# Minibinder interface with a Planctomycetota cytochrome c domain-containing protein

Target sequence: MKKIILGASLVFSITFATHTTDCLAQAVDPNQLYGMLCALCHGADGKPTDQGIKFGSPDFTDPAWQDSKTDDDLIKSMTEGTDNPNYAPVKPFIQQMLGIDVDVTTFVPKVRSFKGQ

Starting binder sequence: STPSERRIARRADMYSPMIENLDRNGFLTRRQARRLRERLARVAARGDEGAVIEYMRQVLQAAAAAN

The predicted pose of the binder on its target:
């Protein structure tokens, strides 16, 4: 019995590789996530966009702001939020939208990298 | 308008700038971003908040995978 297995195996193999690769690629580079999500308000260069200014987003390039925040302050803001009602905490947002339990401590070096720019 | 319709409209108003940000930062072309925002508006017009959320999940996941 000459089977359709050859054709099905080819399609099945392509489907497996595509689905597997897509799942693994979703675990996540913090630079990519910054550009996709944070830069909406904070800018690719750490300077707030018009959207960011509207929502009260701080300027990451400002040395005074950077010095006013400990690493734990930044982590708490990204995990639990702030007193700003326009701010959605990053960790639950990424879980909701991408299905990823992100380690928000990986964003701290990214945020600090803008200081003084 | 109903409370549900207002909630759906607010969600779509938040998601449209997110698609613009994907264009601005190189995750989408200008043409792709325009088409995706037009589709977002059509999905929101269906009056199904879950469909709007799922659509935006798909947009973000596809943008992440393309990079």
């Amino acid at each position: 019995m000459k089977k359709i297995i050859l054709g099905a195996s080819l399609v099945f193999s392509i489907t497996f590789a595509t689905h597997t690769t897509d799942c693994l690629a979703q675990a996540v580079d913090p630079n990519q996530l910054y550009g996709m999500l944070c830069a909406l308000c904070h800018g690719a260069d750490g300077k707030p966009t018009d959207q960011g200014i509207k929502f009260g987003s701080p300027d990451f390039t400002d040395p005074a702001w950077q010095d006013s925040k400990t690493d734990d302050d930044l982590i708490k803001s990204m995990t639990e939020g702030t007193d700003n009602p326009n701010y959605a905490p990053v960790k639950p947002f990424i879980q909701q939208m991408l299905g990823i339990d992100v380690d928000v401590t990986t964003f701290v070096p990214k945020v600090r990298s803008f200081k003084g720019q | 308008s109903t409370p549900s319709e207002r909630r759906i409209a607010r969600r779509a108003d938040m998601y449209s700038p997110m698609i613009e940000n994907l264009d601005r930062n190189g995750f989408l072309t200008r043409r792709q971003a325009r088409r995706l925002r037009e589709r977002l508006a059509r999905v929101a017009a269906r009056g199904d908040e879950g469909a709007v959320i799922e659509y935006m999940r798909q947009v973000l996941q596809a943008a992440a995978a393309a990079n």

The target is a cytochrome c domain-containing protein from Planctomycetota. The 67-residue binder starts on a mostly helical, largely nonpolar site. Its helix 1 and the following loop cover the area around target Gly35, Met36, Leu40 and Phe93, while helix 3 meets target Gln32, Met36, Leu37 and Gln96 to Leu98.

All structures and effects here are predicted, and none rests on measurement. Each variant is made from, and compared with, the best design so far, called the incumbent. Substitutions carry forward only where stated.

## Helix 1, the loop and the end of helix 3

The first variant combines p.Asn21Lys and p.Gln61Lys. Binder Asn21, in helix 1, hydrogen-bonds to the backbone of target Gly35, Met36 and Leu40 and rests against Leu40. Binder Gln61, in helix 3, contacts target Leu98. Predicted affinity annotation: a large decline from the incumbent. No reliable binding arrangement emerges. Lysine may be unable to reproduce the short amide's hydrogen bonds, but the effects of the two substitutions cannot be separated.

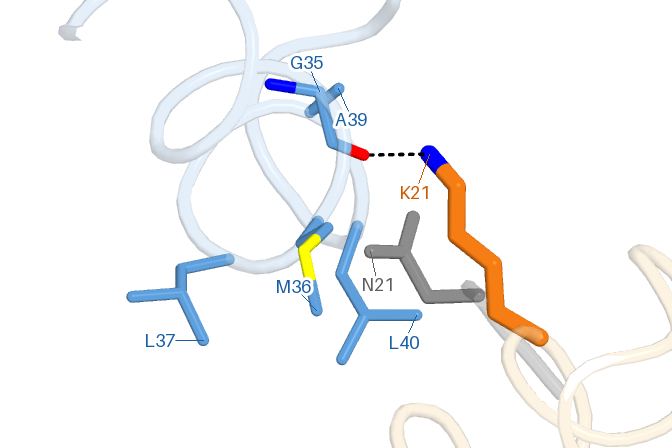
Binder p.Asn21Lys, with the old side chain gray, the new one orange, and target Gly35, Met36, Leu37, Ala39 and Leu40 blue. The close-ups each come from a single predicted structure, whose polar contacts are dashed; only those that persist from model to model count as bonds in the text.

In the binder's loop, p.Phe27Ala replaces a ring that lies across target Gln32, Gly35 and Met36. This change sharply decreases the binder's predicted affinity for the target. Its placement becomes uncertain. Glycine leaves a flat patch on a helix that a ring can cover, and alanine is probably too small to do so.

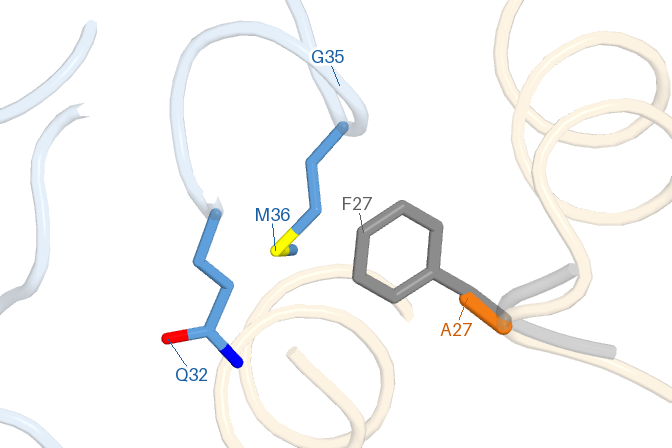
Binder p.Phe27Ala beside target Gln32, Gly35 and Met36.

Near the end of helix 3, p.Ala65Gly alters a binder residue with no consistent target contact. Predicted annotation: affinity-reducing. Glycine makes no lasting contact either, but the binder shifts, bringing its Pro17 against target Gln51 and its Met18 against target Leu40. These added contacts do not explain the decline; glycine may loosen the helix.

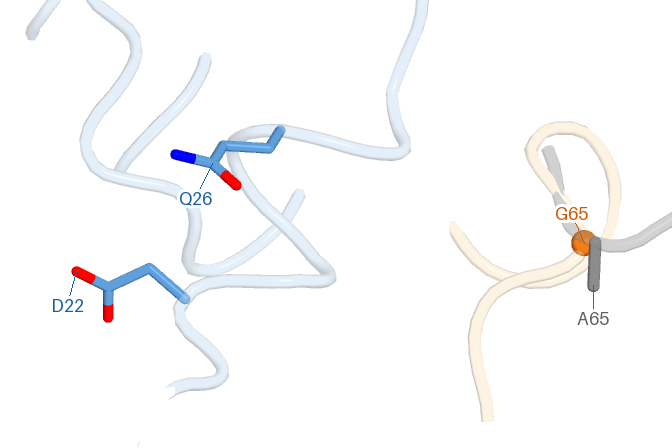
Binder p.Ala65Gly with target Asp22 and Gln26.

The next variant pairs p.Asn21Met with p.Leu60Phe. Binder Asn21 bonds to the target backbone, while binder Leu60, in helix 3, sits against target Met36, Leu37 and Met97. For this variant, the interface is predicted to bind far worse. The complex has no dependable geometry. Methionine lacks the amide's hydrogen-bond donor and phenylalanine may crowd the leucine's space, so either or both could be responsible.

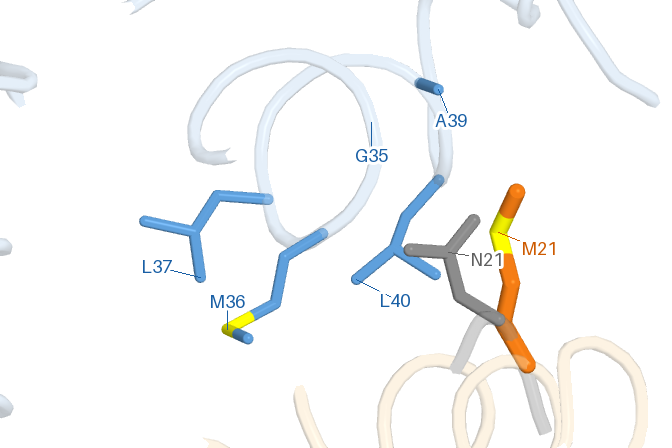
Binder p.Asn21Met near target Gly35, Met36 and Leu40.

## Helix 1 and the edges of its contact surface

With p.Tyr15Lys, the binder exchanges a ring that only grazes target Met97 for a flexible, charged chain. Expected effect on affinity: strongly detrimental. The binder cannot be placed with confidence. So light a contact hardly accounts for this; the tyrosine may support the binder's own fold, or a charge may be poorly tolerated beside the nonpolar site.

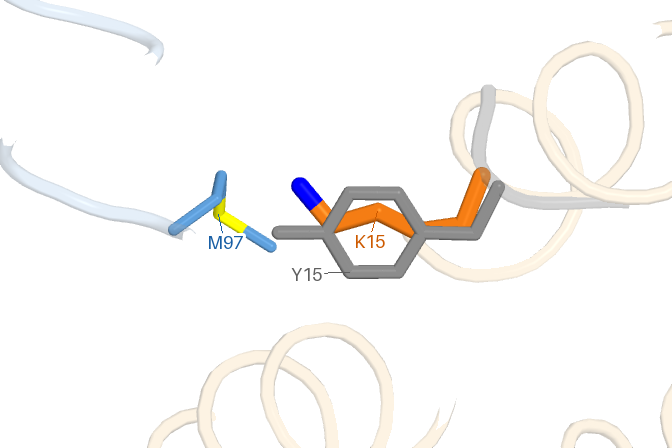
Binder p.Tyr15Lys beside target Met97.

The substitution p.Asn21Thr changes only the binder amide that bonds to the backbone of target Gly35, Met36 and Leu40. Computed affinity annotation: a steep decline from the incumbent. No well-defined complex results. Threonine is also small and polar, so the position appears to need the particular reach and bonding geometry of asparagine. Losing these could suffice to explain the earlier paired variants.

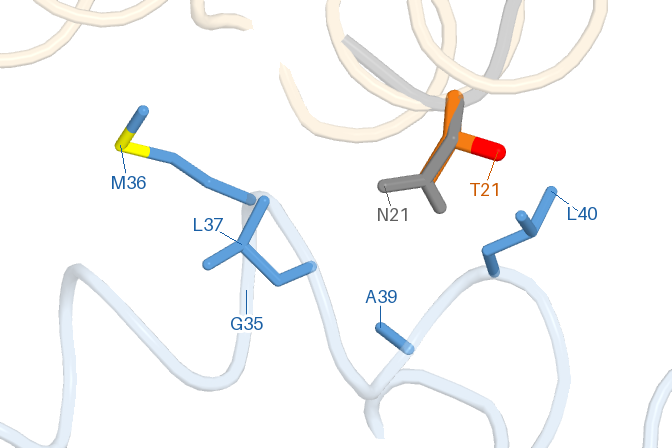
Binder p.Asn21Thr near target Gly35, Met36 and Leu40.

One helical turn along, p.Asn25Gln lengthens a binder side chain that just brushes target Gly35, Ala39 and Ala44. The change increases the binder's predicted affinity, and this variant becomes the incumbent. Gln25 now settles against target Gly35 and Ala39. Its extra methylene probably closes the gap to these small residues while keeping a polar tip.

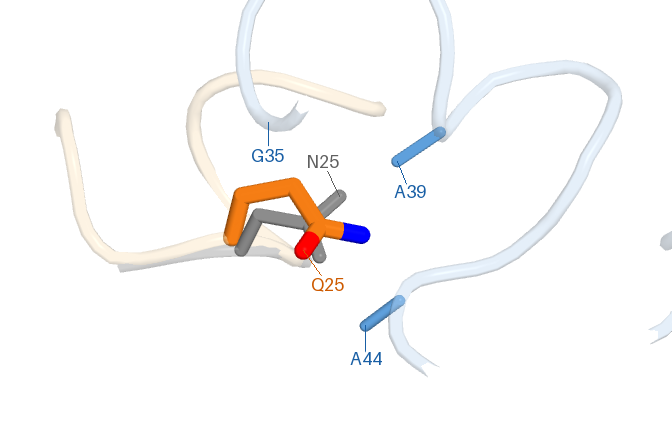
Binder p.Asn25Gln facing target Gly35, Ala39 and Ala44.

The p.Leu22Tyr variant puts an aromatic ring where binder Leu22 contacts target Met36. Predicted annotation: strongly affinity-reducing. The partners no longer adopt a clear arrangement. Leucine's compact hydrocarbon branch likely fits the methionine in a way that the longer, hydroxyl-bearing ring cannot.

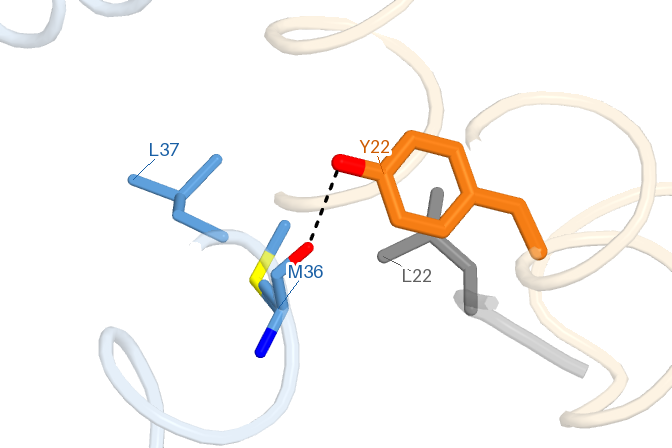
Binder p.Leu22Tyr beside target Met36 and Leu37.

## The surfaces around target Met97 and Met36

In helix 3, p.Met56Gln replaces a binder methionine that leans on target Met97. For this variant, modelled binding is far worse. Its contacts cannot be assigned reliably. Glutamine is similar in length, which suggests that the cost comes from placing a polar amide in nonpolar surroundings.

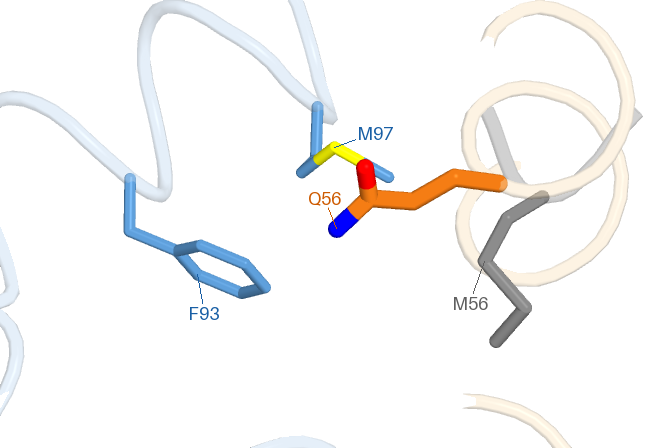
Binder p.Met56Gln near target Phe93 and Met97.

The substitution p.Gln25Trp enlarges the recently adopted binder glutamine, which lies against target Gly35 and Ala39. Predicted effect on affinity: highly detrimental. No convincing docked structure remains. Taken with the gain from asparagine to glutamine, this suggests room for a little more flexible length but not for a broad, rigid indole.

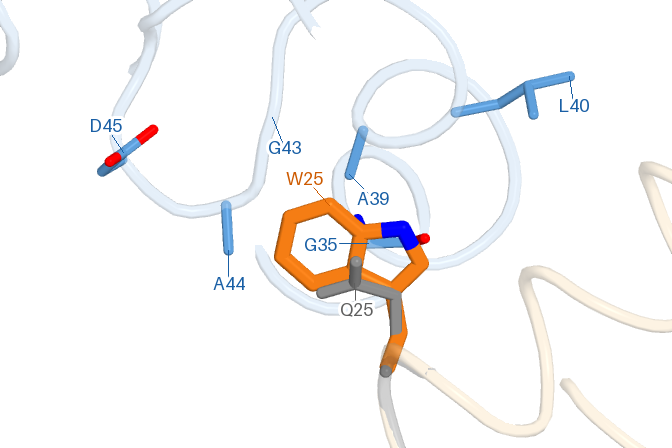
Binder p.Gln25Trp with target Gly35, Ala39, Leu40 and Ala44.

Another variant joins p.Asn21Gly and p.Leu60Tyr, changing both the binder amide that bonds to the target backbone and the leucine beside target Met36, Leu37 and Met97. Predicted affinity annotation: a large drop from the incumbent. The binding mode is unresolved. Glycine has no side chain to make those bonds, which may be explanation enough. Tyrosine could also be too bulky, but its share is unknown.

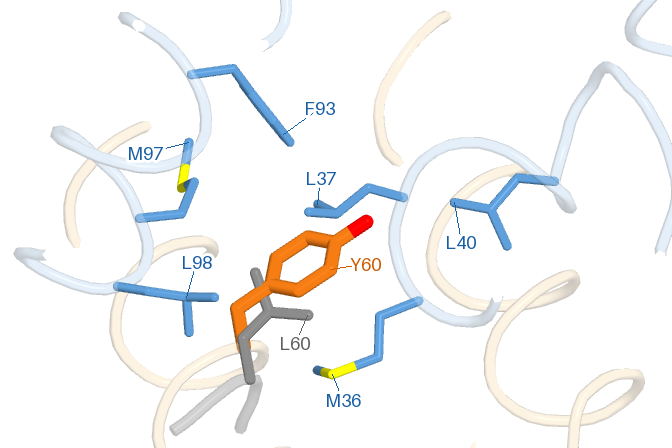
Binder p.Leu60Tyr among target Met36, Leu37, Phe93 and Met97.

With p.Leu22Asn, the helix 1 leucine touching target Met36 becomes a polar residue of similar shape. This change greatly decreases the binder's computed affinity. The binder has no settled position. Since tyrosine also fares badly here, the position seems to require both moderate size and hydrophobic character.

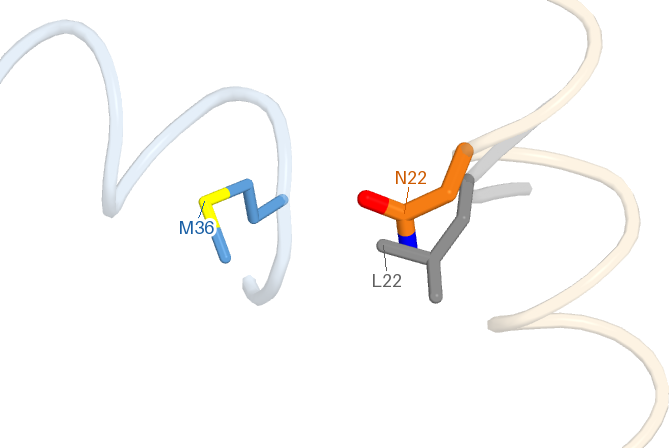
Binder p.Leu22Asn beside target Met36.

## Helix 3, from target Gln96 to Gln32

The substitution p.Arg57Asn shortens a binder residue that hydrogen-bonds to the backbone of target Gln96 and lies along target Met97. Predicted annotation: severely affinity-reducing. No trustworthy interface is obtained. Arginine offers a long aliphatic stem for packing and a tip rich in hydrogen-bond donors, and asparagine probably lacks the reach for either role.

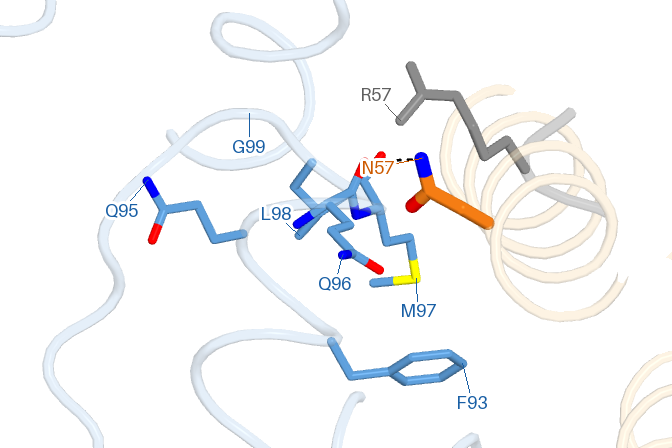
Binder p.Arg57Asn near target Gln96, Met97 and Leu98.

The neighbouring substitutions p.Ala63Thr and p.Ala64Tyr come together. Binder Ala63 makes only glancing contact with target Gln32 and Met36. Binder Ala64 touches target Met36 and hydrogen-bonds through its own backbone to target Gln32. For this variant, the interface is predicted to bind far better, and both substitutions enter the incumbent.

The binder shifts, and its Thr63 now rests on target Met36. Binder Tyr64 keeps the backbone hydrogen bond and spreads over target Gln32, Leu33, Met36 and Ile100, while binder Leu60 gives up its contact with Met36. The larger side chains plausibly bury surface that the alanines leave open. Tyrosine has the broader footprint, but neither substitution is tested alone, so the gain belongs to the pair.

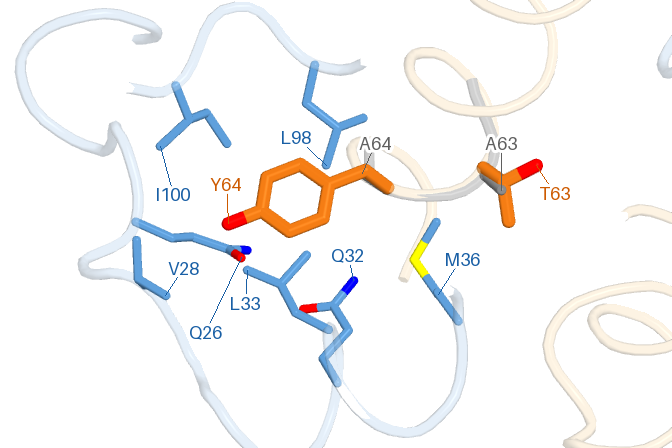
Binder p.Ala63Thr and p.Ala64Tyr with target Gln32, Leu33, Met36 and Ile100.

The p.Gln61Met variant replaces a binder glutamine that, in the incumbent, touches target Leu98 and hydrogen-bonds to the backbone of target Met97. Effect on affinity: essentially none expected, so Gln61 stays. Methionine keeps the Leu98 contact without the hydrogen bond. Either that bond contributes little or nonpolar packing makes up for it.

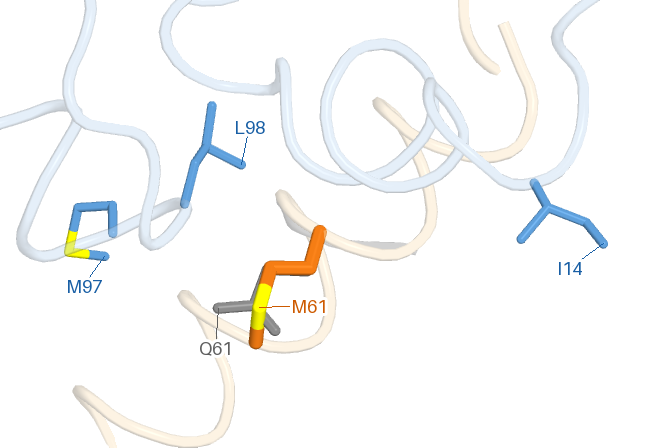
Binder p.Gln61Met beside target Met97 and Leu98.

With p.Leu60Arg, a charged side chain replaces the binder leucine that now contacts target Leu37 and Met97. Modelled affinity annotation: a large decline from the incumbent. The binder's orientation becomes indeterminate. Burying a long, charged group among nonpolar residues is likely costly. A preference for a compact hydrophobic residue would also fit the phenylalanine and tyrosine variants, although both of those lack Asn21 as well.

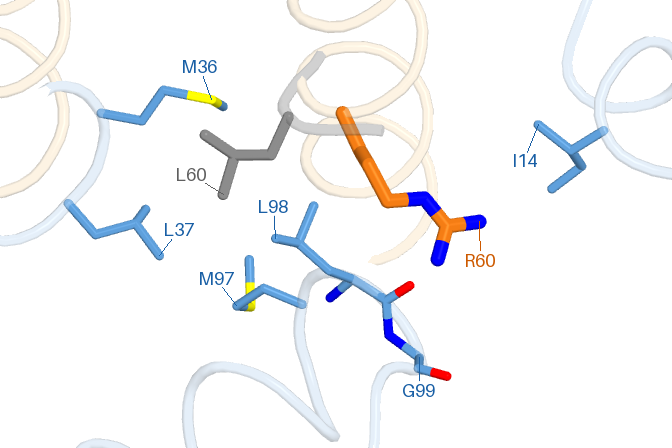
Binder p.Leu60Arg among target Met36, Leu37, Met97 and Leu98.

## Helix 1 beside target Leu40

The substitution p.Pro17Leu replaces a proline within binder helix 1 that touches target Leu40. The change increases the binder's predicted affinity and is carried forward. Leu17 keeps that contact and also reaches target Gln51, while binder Met14 gains a contact with target Phe55. Leucine offers more nonpolar reach and supplies the backbone NH that proline lacks, so wider packing and a more regular helix may both contribute.

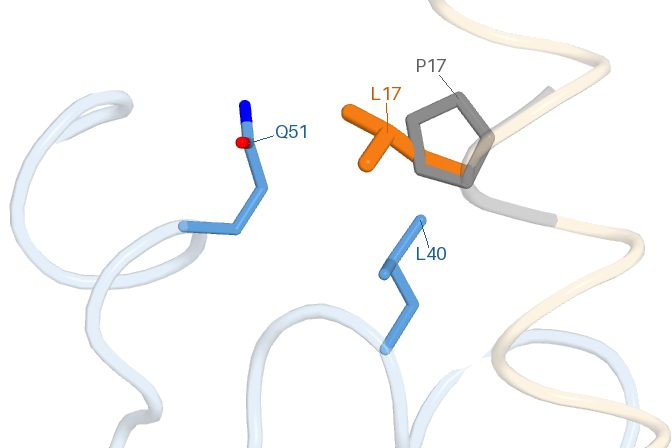
Binder p.Pro17Leu beside target Leu40 and Gln51.

## The whole interface

The best design carries p.Pro17Leu, p.Asn25Gln, p.Ala63Thr and p.Ala64Tyr. It is predicted to bind far better than the starting binder, and its interface is modelled with confidence.

Final binder sequence: STPSERRIARRADMYSLMIENLDRQGFLTRRQARRLRERLARVAARGDEGAVIEYMRQVLQATYAAN

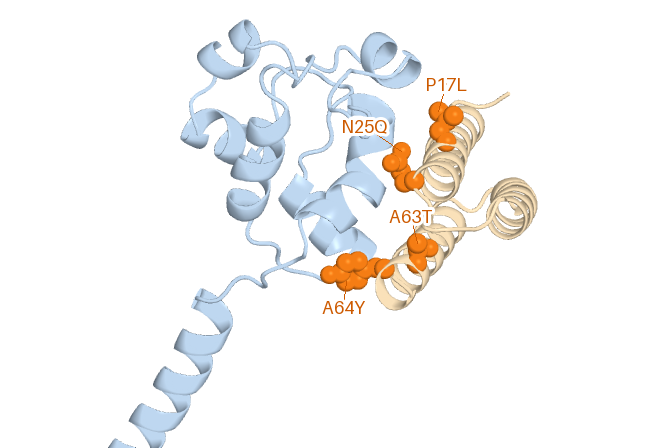
The final complex, with the target pale blue, the binder pale orange and the side chains that differ from the start shown as orange spheres.

The predictions favor a close-fitting nonpolar surface over target Met36 and Met97. On the binder, this means leucine at positions 22 and 60, an aromatic ring at 27 and methionine at 56. They also favor keeping two side chains that hydrogen-bond to the target backbone, the short amide of Asn21 and the long Arg57. Binder Tyr15 appears important despite its slight contact, whereas position 61 accepts glutamine or methionine.

Predicted gains come from extending this surface: binder Leu17 toward target Leu40 and Gln51, binder Gln25 over target Gly35 and Ala39, and the binder pair Thr63 and Tyr64 around target Met36. In the final complex, that tyrosine also meets target Gln32, Leu33, Leu98 and Ile100.

The predictions disfavor replacing binder Asn21, shortening Phe27 or Arg57, placing polar amides at 22 or 56, and introducing positive charge at 15 or 60. They also weigh against large rings at 22 or 25 and, less strongly, glycine at 65.